# Fitting a helical minibinder to SdhE

A surface that mixes greasy side chains with charges and exposed backbone carbonyls poses an awkward problem. A binder has to cover the greasy parts without stranding polar groups that water previously satisfied. The target here was such a surface on SdhE, an FAD assembly factor from Oceanospirillales.

Target sequence: MGIEEEVKRLQWQSRRGMWELDLMLVPFVRDCFQGLDKEDRQRYEQLLECEDQDLFVWLMQRDLPEEPEYRVILEKIIAYAEHGDLSNFKSL

Starting binder, 93 residues: SSYAEEAERAAREIDRYLRRSVRRILETNVSPRLAKRLFILLIKLHIRLLRGDFGGISPSKAEALESFADHIERSPGPVSEEDVRMLEDILDQ

A model of the two together, with the target as the first chain:
């Protein structure tokens, strides 16, 4: 599977239907995923298998995951949400 | 018609969802900068739904929300409780 096909699949998986999650995850996969190294790509894919409520409390920083691998990739998602370009809603 | 009634009920449910989402964000530990960005983006997503998915059922509400979002974007400082109350007043129109 090529990287472009993988990004499209992950864009679909990143759309959770919770507005707070979609506004952080979808722009991240659109803009950042191709620039991630292999380990961070795997971390993102594993993170997307978590339940929406877990993703919510972690991304909104109400709680930290016990798993260090999740913490690594969550920090990058939060950093992009804080400083990146979130204005393109067409992918939502 | 019954289509118009269903669309109005759906729009009210989305208004309640926006209200809960913005209140949840203010109760989080995210930075004030991120909270403000999410606040504005949630309002913009709501405007998109009102204008598109519900056929422009509340055009004056969508226009008020757009003006409010523009005001918040231009204002310095974090989103305040008063800002959320102003949003809620618009939603209750």
């Amino acid at each position: 599977m090529g990287i472009e096909e993988e990004v499209k699949r992950l864009q679909w998986q990143s759309r959770r239907g919770m507005w707070e999650l979609d506004l952080m995850l979808v722009p991240f996969v659109r803009d950042c995923f191709q620039g991630l190294d292999k380990e961070d790509r795997q971390r993102y894919e594993q993170l997307l298998e978590c339940e929406d409520q877990d993703l919510f409390v972690w991304l909104m920083q109400r709680d930290l995951p016990e798993e260090p691998e999740y913490r690594v990739i969550l920090e990058k998602i939060i950093a992009y949400a804080e400083h990146g370009d979130l204005s393109n809603f067409k992918s939502l | 018609s019954s289509y118009a009634e269903e669309a109005e009920r759906a729009a009210r449910e989305i208004d309640r969802y926006l209200r809960r989402s913005v209140r949840r964000i203010l109760e989080t530990n995210v930075s004030p900068r991120l909270a403000k960005r999410l606040f504005i983006l949630l309002i913009k997503l709501h405007i998109r739904l009102l204008r598109g998915d519900f056929g422009g059922i509340s055009p004056s509400k969508a226009e008020a929300l757009e003006s409010f979002a523009d005001h918040i974007e231009r204002s310095p400082g974090p989103v305040s409780e008063e800002d959320v109350r102003m949003l809620e007043d618009i939603l209750d129109q």

Every structure and binding outcome below was computed, not measured.

The binder's first two helices flanked the target's Trp19, and the loop between them crossed its Met60. Each step made one or more swaps in the reference, the best design so far.

## Step 1: Ser21Arg + Glu27Tyr + Val30Tyr

Adding Ser21Arg + Glu27Tyr + Val30Tyr was predicted to make binding much weaker. Binder Ser21 had hydrogen-bonded to target Glu20, while binder Glu27 grazed target Arg62 and binder Val30 rested on target Met60. Three larger side chains may have crowded this region, but the variant had no reliable placement to inspect.

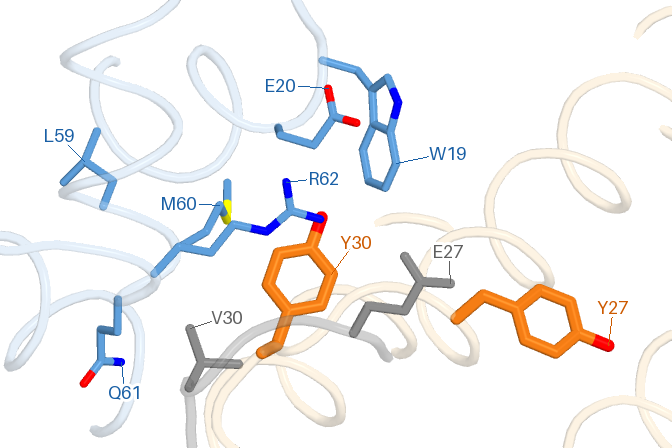
Val30Tyr and Glu27Tyr near target Met60, Gln61 and Arg62, with old side chains gray, new ones orange and target residues blue. Here and below, any dashes link polar atoms that lie close in one sampled model; the text goes by what most predictions agree on, which may be fewer bonds.

## Step 2: Arg24Ser + Leu41Ala

Arg24Ser + Leu41Ala was about neutral for predicted affinity and was not kept. Binder position 24 gave up its salt bridge to target Glu20 and its packing on Phe56. Position 41 kept target Leu23 but lost Leu86 and Phe89. The contacts did not explain why these losses cost so little.

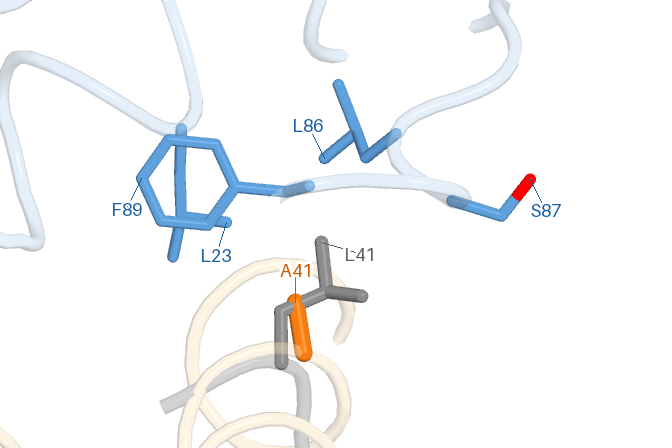
Leu41Ala beside target Leu23, Leu86 and Phe89.

## Step 3: Leu34Tyr + Lys44Ile + His46Val

For Leu34Tyr + Lys44Ile + His46Val, predicted affinity fell. The binder's new tyrosine hydrogen-bonded to the backbone of target Leu59, its isoleucine lay on target Lys90 instead of Phe89, and its valine lost target Trp19. The whole binder shifted, breaking polar links from its first helix to target Trp19 and Glu20, which may have outweighed the new bond.

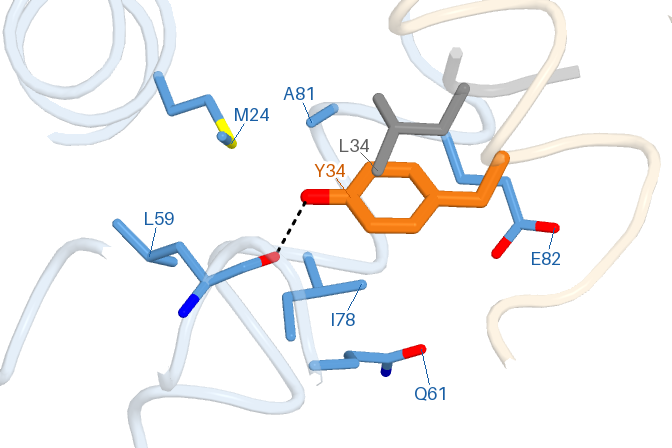
Leu34Tyr among target Leu59, Gln61, Ile78 and Glu82.

## Step 4: Asn29Asp + Leu34Gln + Arg37Phe

With Asn29Asp + Leu34Gln + Arg37Phe, modelled binding deteriorated sharply, and no trustworthy complex emerged. Binder Asn29 had hydrogen-bonded to the target backbone at Met60 and Gln61, Leu34 had covered target Ala81 and Glu82, and Arg37 had bonded to the backbone there and at Gly84. Phenylalanine cannot donate such bonds, though the other swaps may have hurt too.

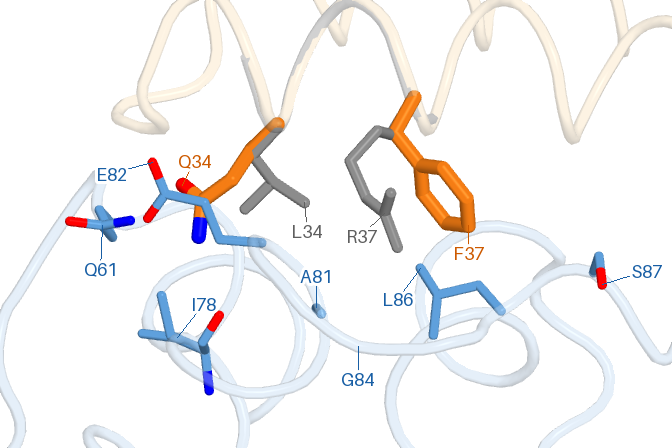
Arg37Phe and Leu34Gln, laid onto the earlier design's pose, near target Ala81, Glu82 and Gly84.

## Step 5: Leu45Arg

When Leu45Arg was introduced, predicted binding improved greatly, making this the new reference. The binder's leucine had simply leaned on target Trp19. Arginine kept that contact and added a salt bridge to target Asp22. Its long stem and charged tip probably suited a spot where an aromatic ring sits beside an acid. Binder Leu41 and Lys44 also picked up target Lys90.

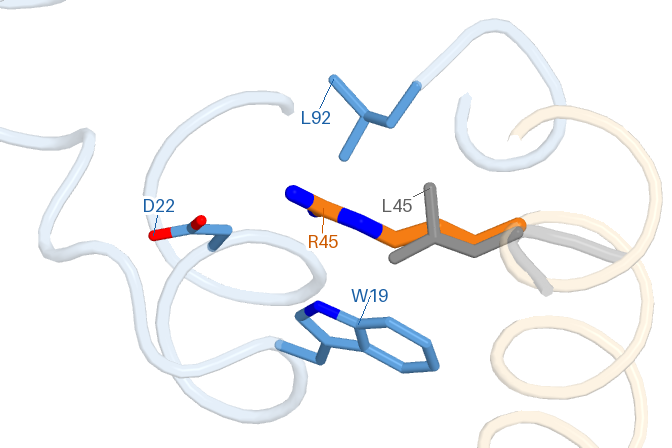
Leu45Arg beside target Trp19, Asp22 and Leu92.

## Step 6: Leu34Ala + Leu49Arg

Adding Leu34Ala + Leu49Arg was expected to weaken binding severely. Binder Leu34 had packed against target Ala81 and Glu82, and binder Leu49 against target Trp19. Shrinking one and charging the other could have loosened both ends of the second helix, but the variant's position was too uncertain to tell.

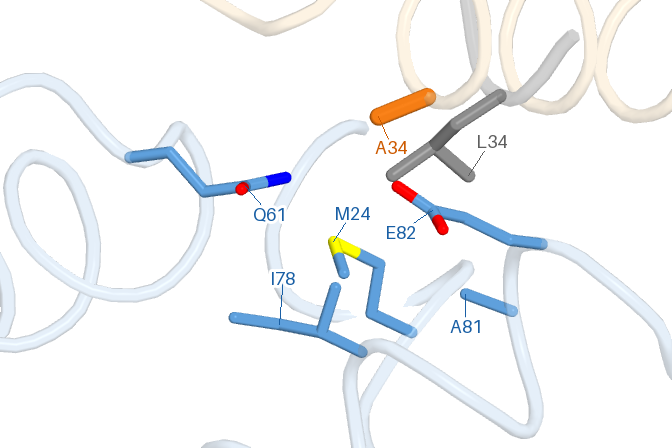
Leu34Ala near target Met24, Ala81 and Glu82.

## Step 7: Leu41Ala

Leu41Ala alone greatly reduced predicted affinity. The binder's leucine had spanned target Leu23, Leu86, Phe89 and Lys90, whereas alanine reached only Leu23. Lost hydrophobic packing was the likely cost. Yet the same swap had been tolerated in step 2, alongside Arg24Ser and before Leu45Arg, so the leucine's value apparently depended on its context.

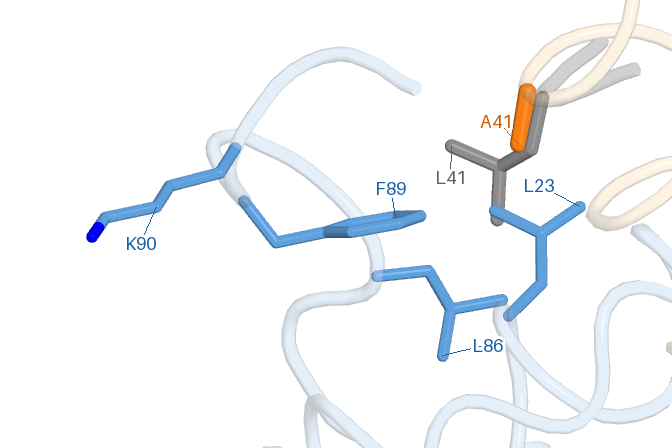
Leu41Ala facing target Leu23, Leu86, Phe89 and Lys90.

## Step 8: Val30Arg + His46Phe

For Val30Arg + His46Phe, computed affinity rose, and both swaps entered the reference. Binder Arg30 lay along target Gln61 and Arg62, taking over from binder Asn29 the backbone hydrogen bond to target Met60. Binder Phe46 only brushed target Trp19, where histidine had packed, and binder Ser21 lost its bond to target Glu20. The rearranged loop offered a plausible explanation, although neither swap was tested alone.

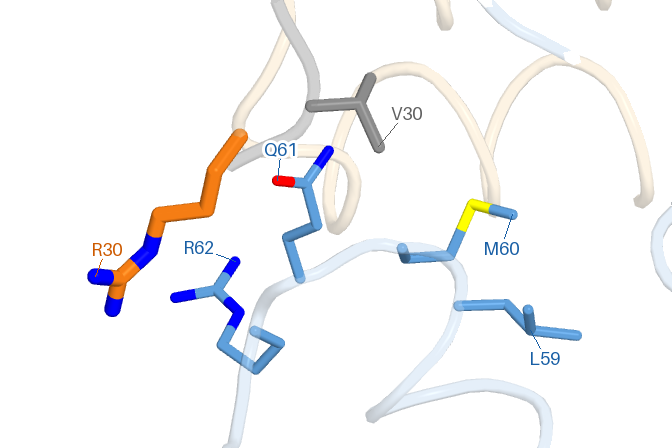
Val30Arg alongside target Met60, Gln61 and Arg62.

## Step 9: Ser21Ala

With Ser21Ala, modelled binding held steady, so the reference stayed. The binder's serine was by now scarcely touching target Glu20, and alanine did the same. Removing a hydroxyl that no longer bonded to the target presumably cost little.

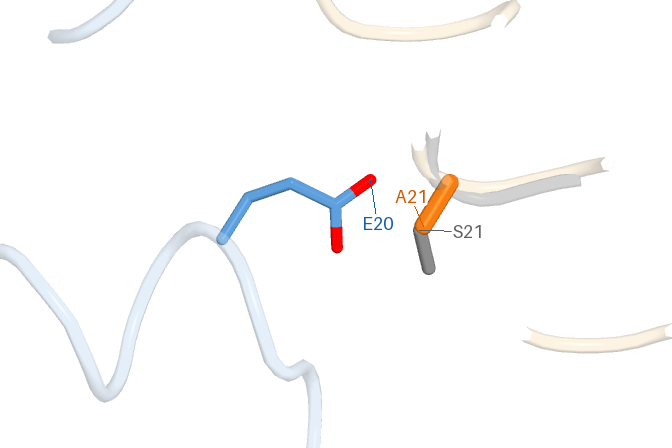
Ser21Ala next to target Glu20.

## Step 10: Ser21Ala + Ile25Val + Asn29Ser

When Ser21Ala + Ile25Val + Asn29Ser was introduced, predicted binding improved, and all three were carried forward. Each side chain shrank but kept its partners: binder Ala21 grazed target Glu20, Val25 packed on target Glu20 and Met60, and Ser29 on Met60. Since Ser21Ala alone had been neutral, the gain probably involved one or both of the others. The contacts did not reveal how.

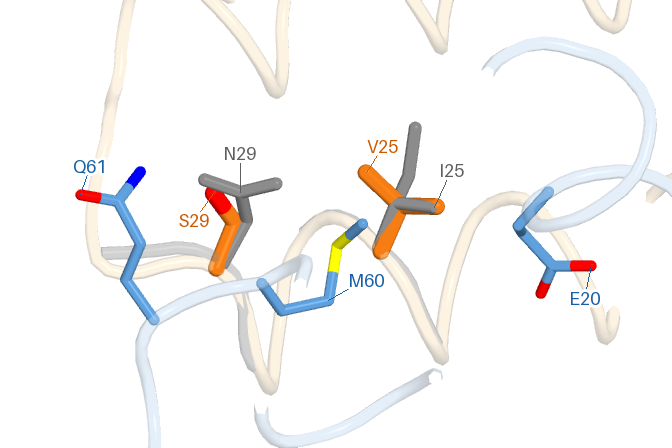
Ile25Val and Asn29Ser near target Glu20, Met60 and Gln61.

## Step 11: Arg37Met + Leu50Met

Adding Arg37Met + Leu50Met was predicted to make binding far weaker. Binder position 50 made no lasting target contact either way. At position 37, methionine packed on target Leu86 and Phe89 but abandoned the backbone hydrogen bonds to Ala81, Glu82 and Gly84. Carbonyls near a helix end welcome a positively charged donor, so losing the arginine was the likelier cause.

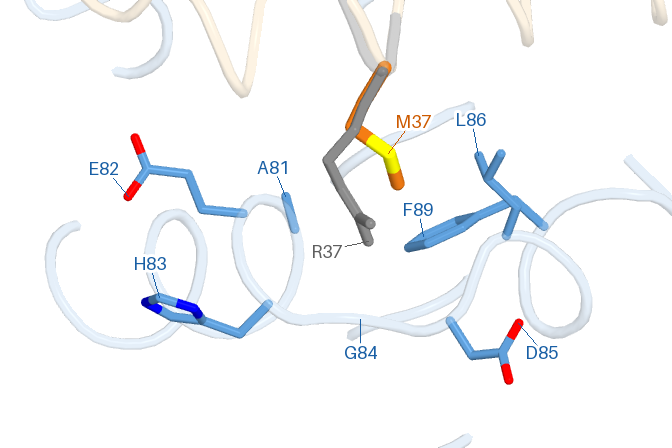
Arg37Met near target Ala81, Glu82, Gly84, Leu86 and Phe89.

## Step 12: Tyr17Trp + Arg45Pro

Tyr17Trp + Arg45Pro sharply reduced predicted affinity. Both new binder residues still touched target Trp19, but position 17 lost its hydrogen bond to that residue's backbone, and position 45 lost its salt bridge to target Asp22. Proline also tends to disrupt a helix, which might explain why binder Leu49 came away from Trp19.

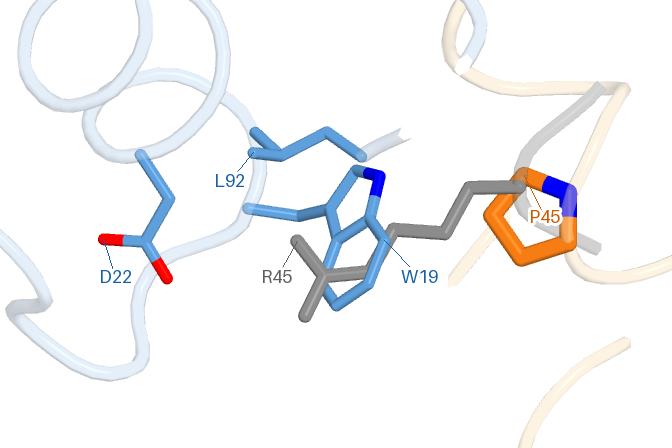
Arg45Pro beside target Trp19, Asp22 and Leu92.

## Step 13: Arg30Lys

For Arg30Lys, computed affinity stayed level, and arginine was retained. The binder's lysine preserved both the backbone bond to target Met60 and the packing on Gln61 and Arg62, although binder Glu27 lost a hydrogen bond to Arg62. Either long side chain seemed able to do this job.

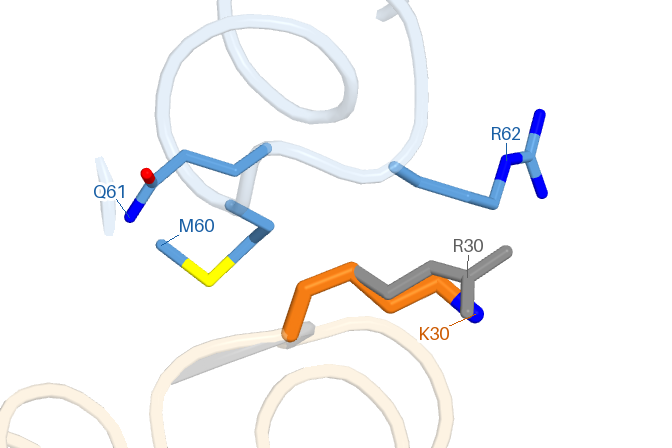
Arg30Lys along target Met60, Gln61 and Arg62.

## Step 14: Leu49Phe

With Leu49Phe, modelled binding was about the same, and the swap was left behind. The binder's phenylalanine did not maintain leucine's contact with target Trp19, and binder Leu18 lost touch with that ring too. These contacts were apparently dispensable while other residues covered the tryptophan.

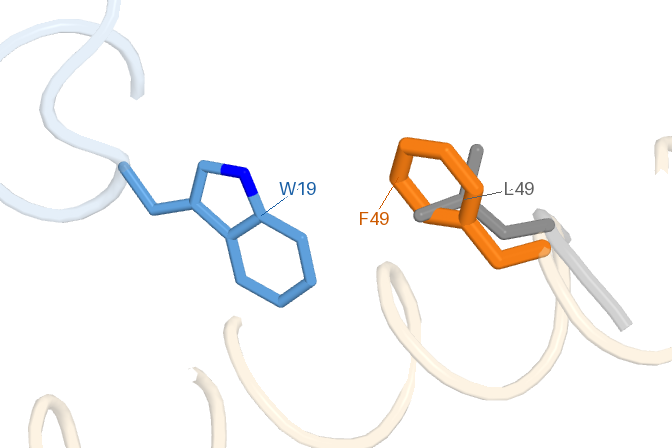
Leu49Phe near target Trp19.

## Step 15: Arg45Ile + Phe46Met

When Arg45Ile + Phe46Met was introduced, predicted binding weakened. Binder Ile45 packed on target Trp19, Leu23 and Leu92 but could not pair with Asp22, while binder Met46 lost the faint contact with Trp19. Even allowing for the second swap, this fitted steps 5 and 12: packing at position 45 seemed no substitute for the salt bridge.

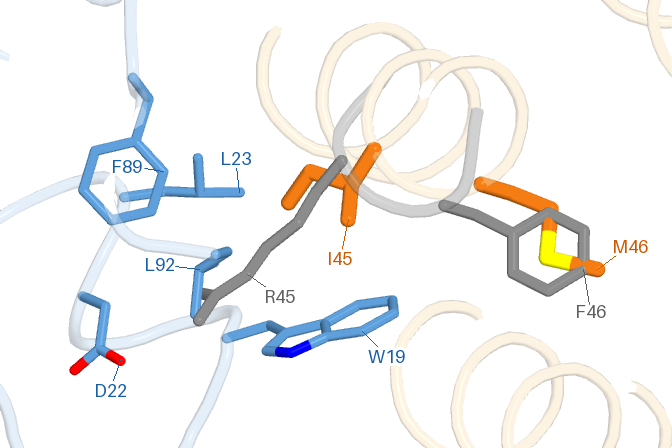
Arg45Ile and Phe46Met near target Trp19, Asp22, Leu23 and Leu92.

## Step 16: Arg33Thr + Arg37Ile + Arg48Asp

Adding Arg33Thr + Arg37Ile + Arg48Asp was expected to weaken binding. Binder Thr33 and Ile37 still touched target Glu82, but the arginines' hydrogen bonds to the target stretch from Ala81 to Gly84 vanished. Binder Asp48 lost contact with target Ser91, whose backbone arginine had bonded. The missing donors probably mattered, though their shares could not be separated.

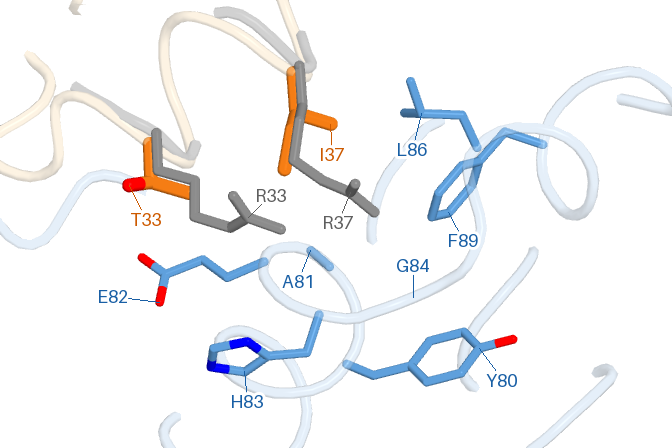
Arg37Ile and Arg33Thr against target Ala81, Glu82, His83 and Gly84.

## What SdhE wants from a binder

The best design came from step 10 and carried Ser21Ala + Ile25Val + Asn29Ser + Val30Arg + Leu45Arg + His46Phe. Its predicted binding was far better than the starting design's, with a confidently modelled interface.

Final sequence: SSYAEEAERAAREIDRYLRRAVRRVLETSRSPRLAKRLFILLIKRFIRLLRGDFGGISPSKAEALESFADHIERSPGPVSEEDVRMLEDILDQ

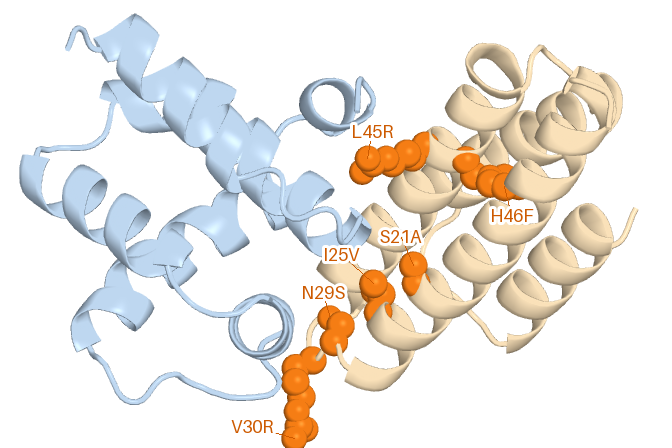
The final complex, with the target pale blue, the binder pale orange and side chains that differ from the start as orange spheres.

The predictions favored a hydrophobic center bordered by long polar side chains. The clearest preference was for arginine at binder position 45, covering target Trp19 while pairing with Asp22. Once that was present, binder position 41 needed leucine's bulk against target Leu23, Leu86 and Phe89. Binder Ile14, Tyr17 and Leu42 also enclosed Trp19.

Evidence from combined swaps favored arginine at binder position 37, bonding to the target backbone at Ala81, Glu82 and Gly84, and leucine at 34. Near target Met60, the preferred binder had compact residues at 25 and 29, with arginine or lysine at 30. Positions 21 and 49 allowed some latitude.

The predictions argued against proline in the binder's second helix, against loading its first helix and loop with several bulky residues at once, and above all against trading the arginines at 37 and 45 for side chains that could only pack.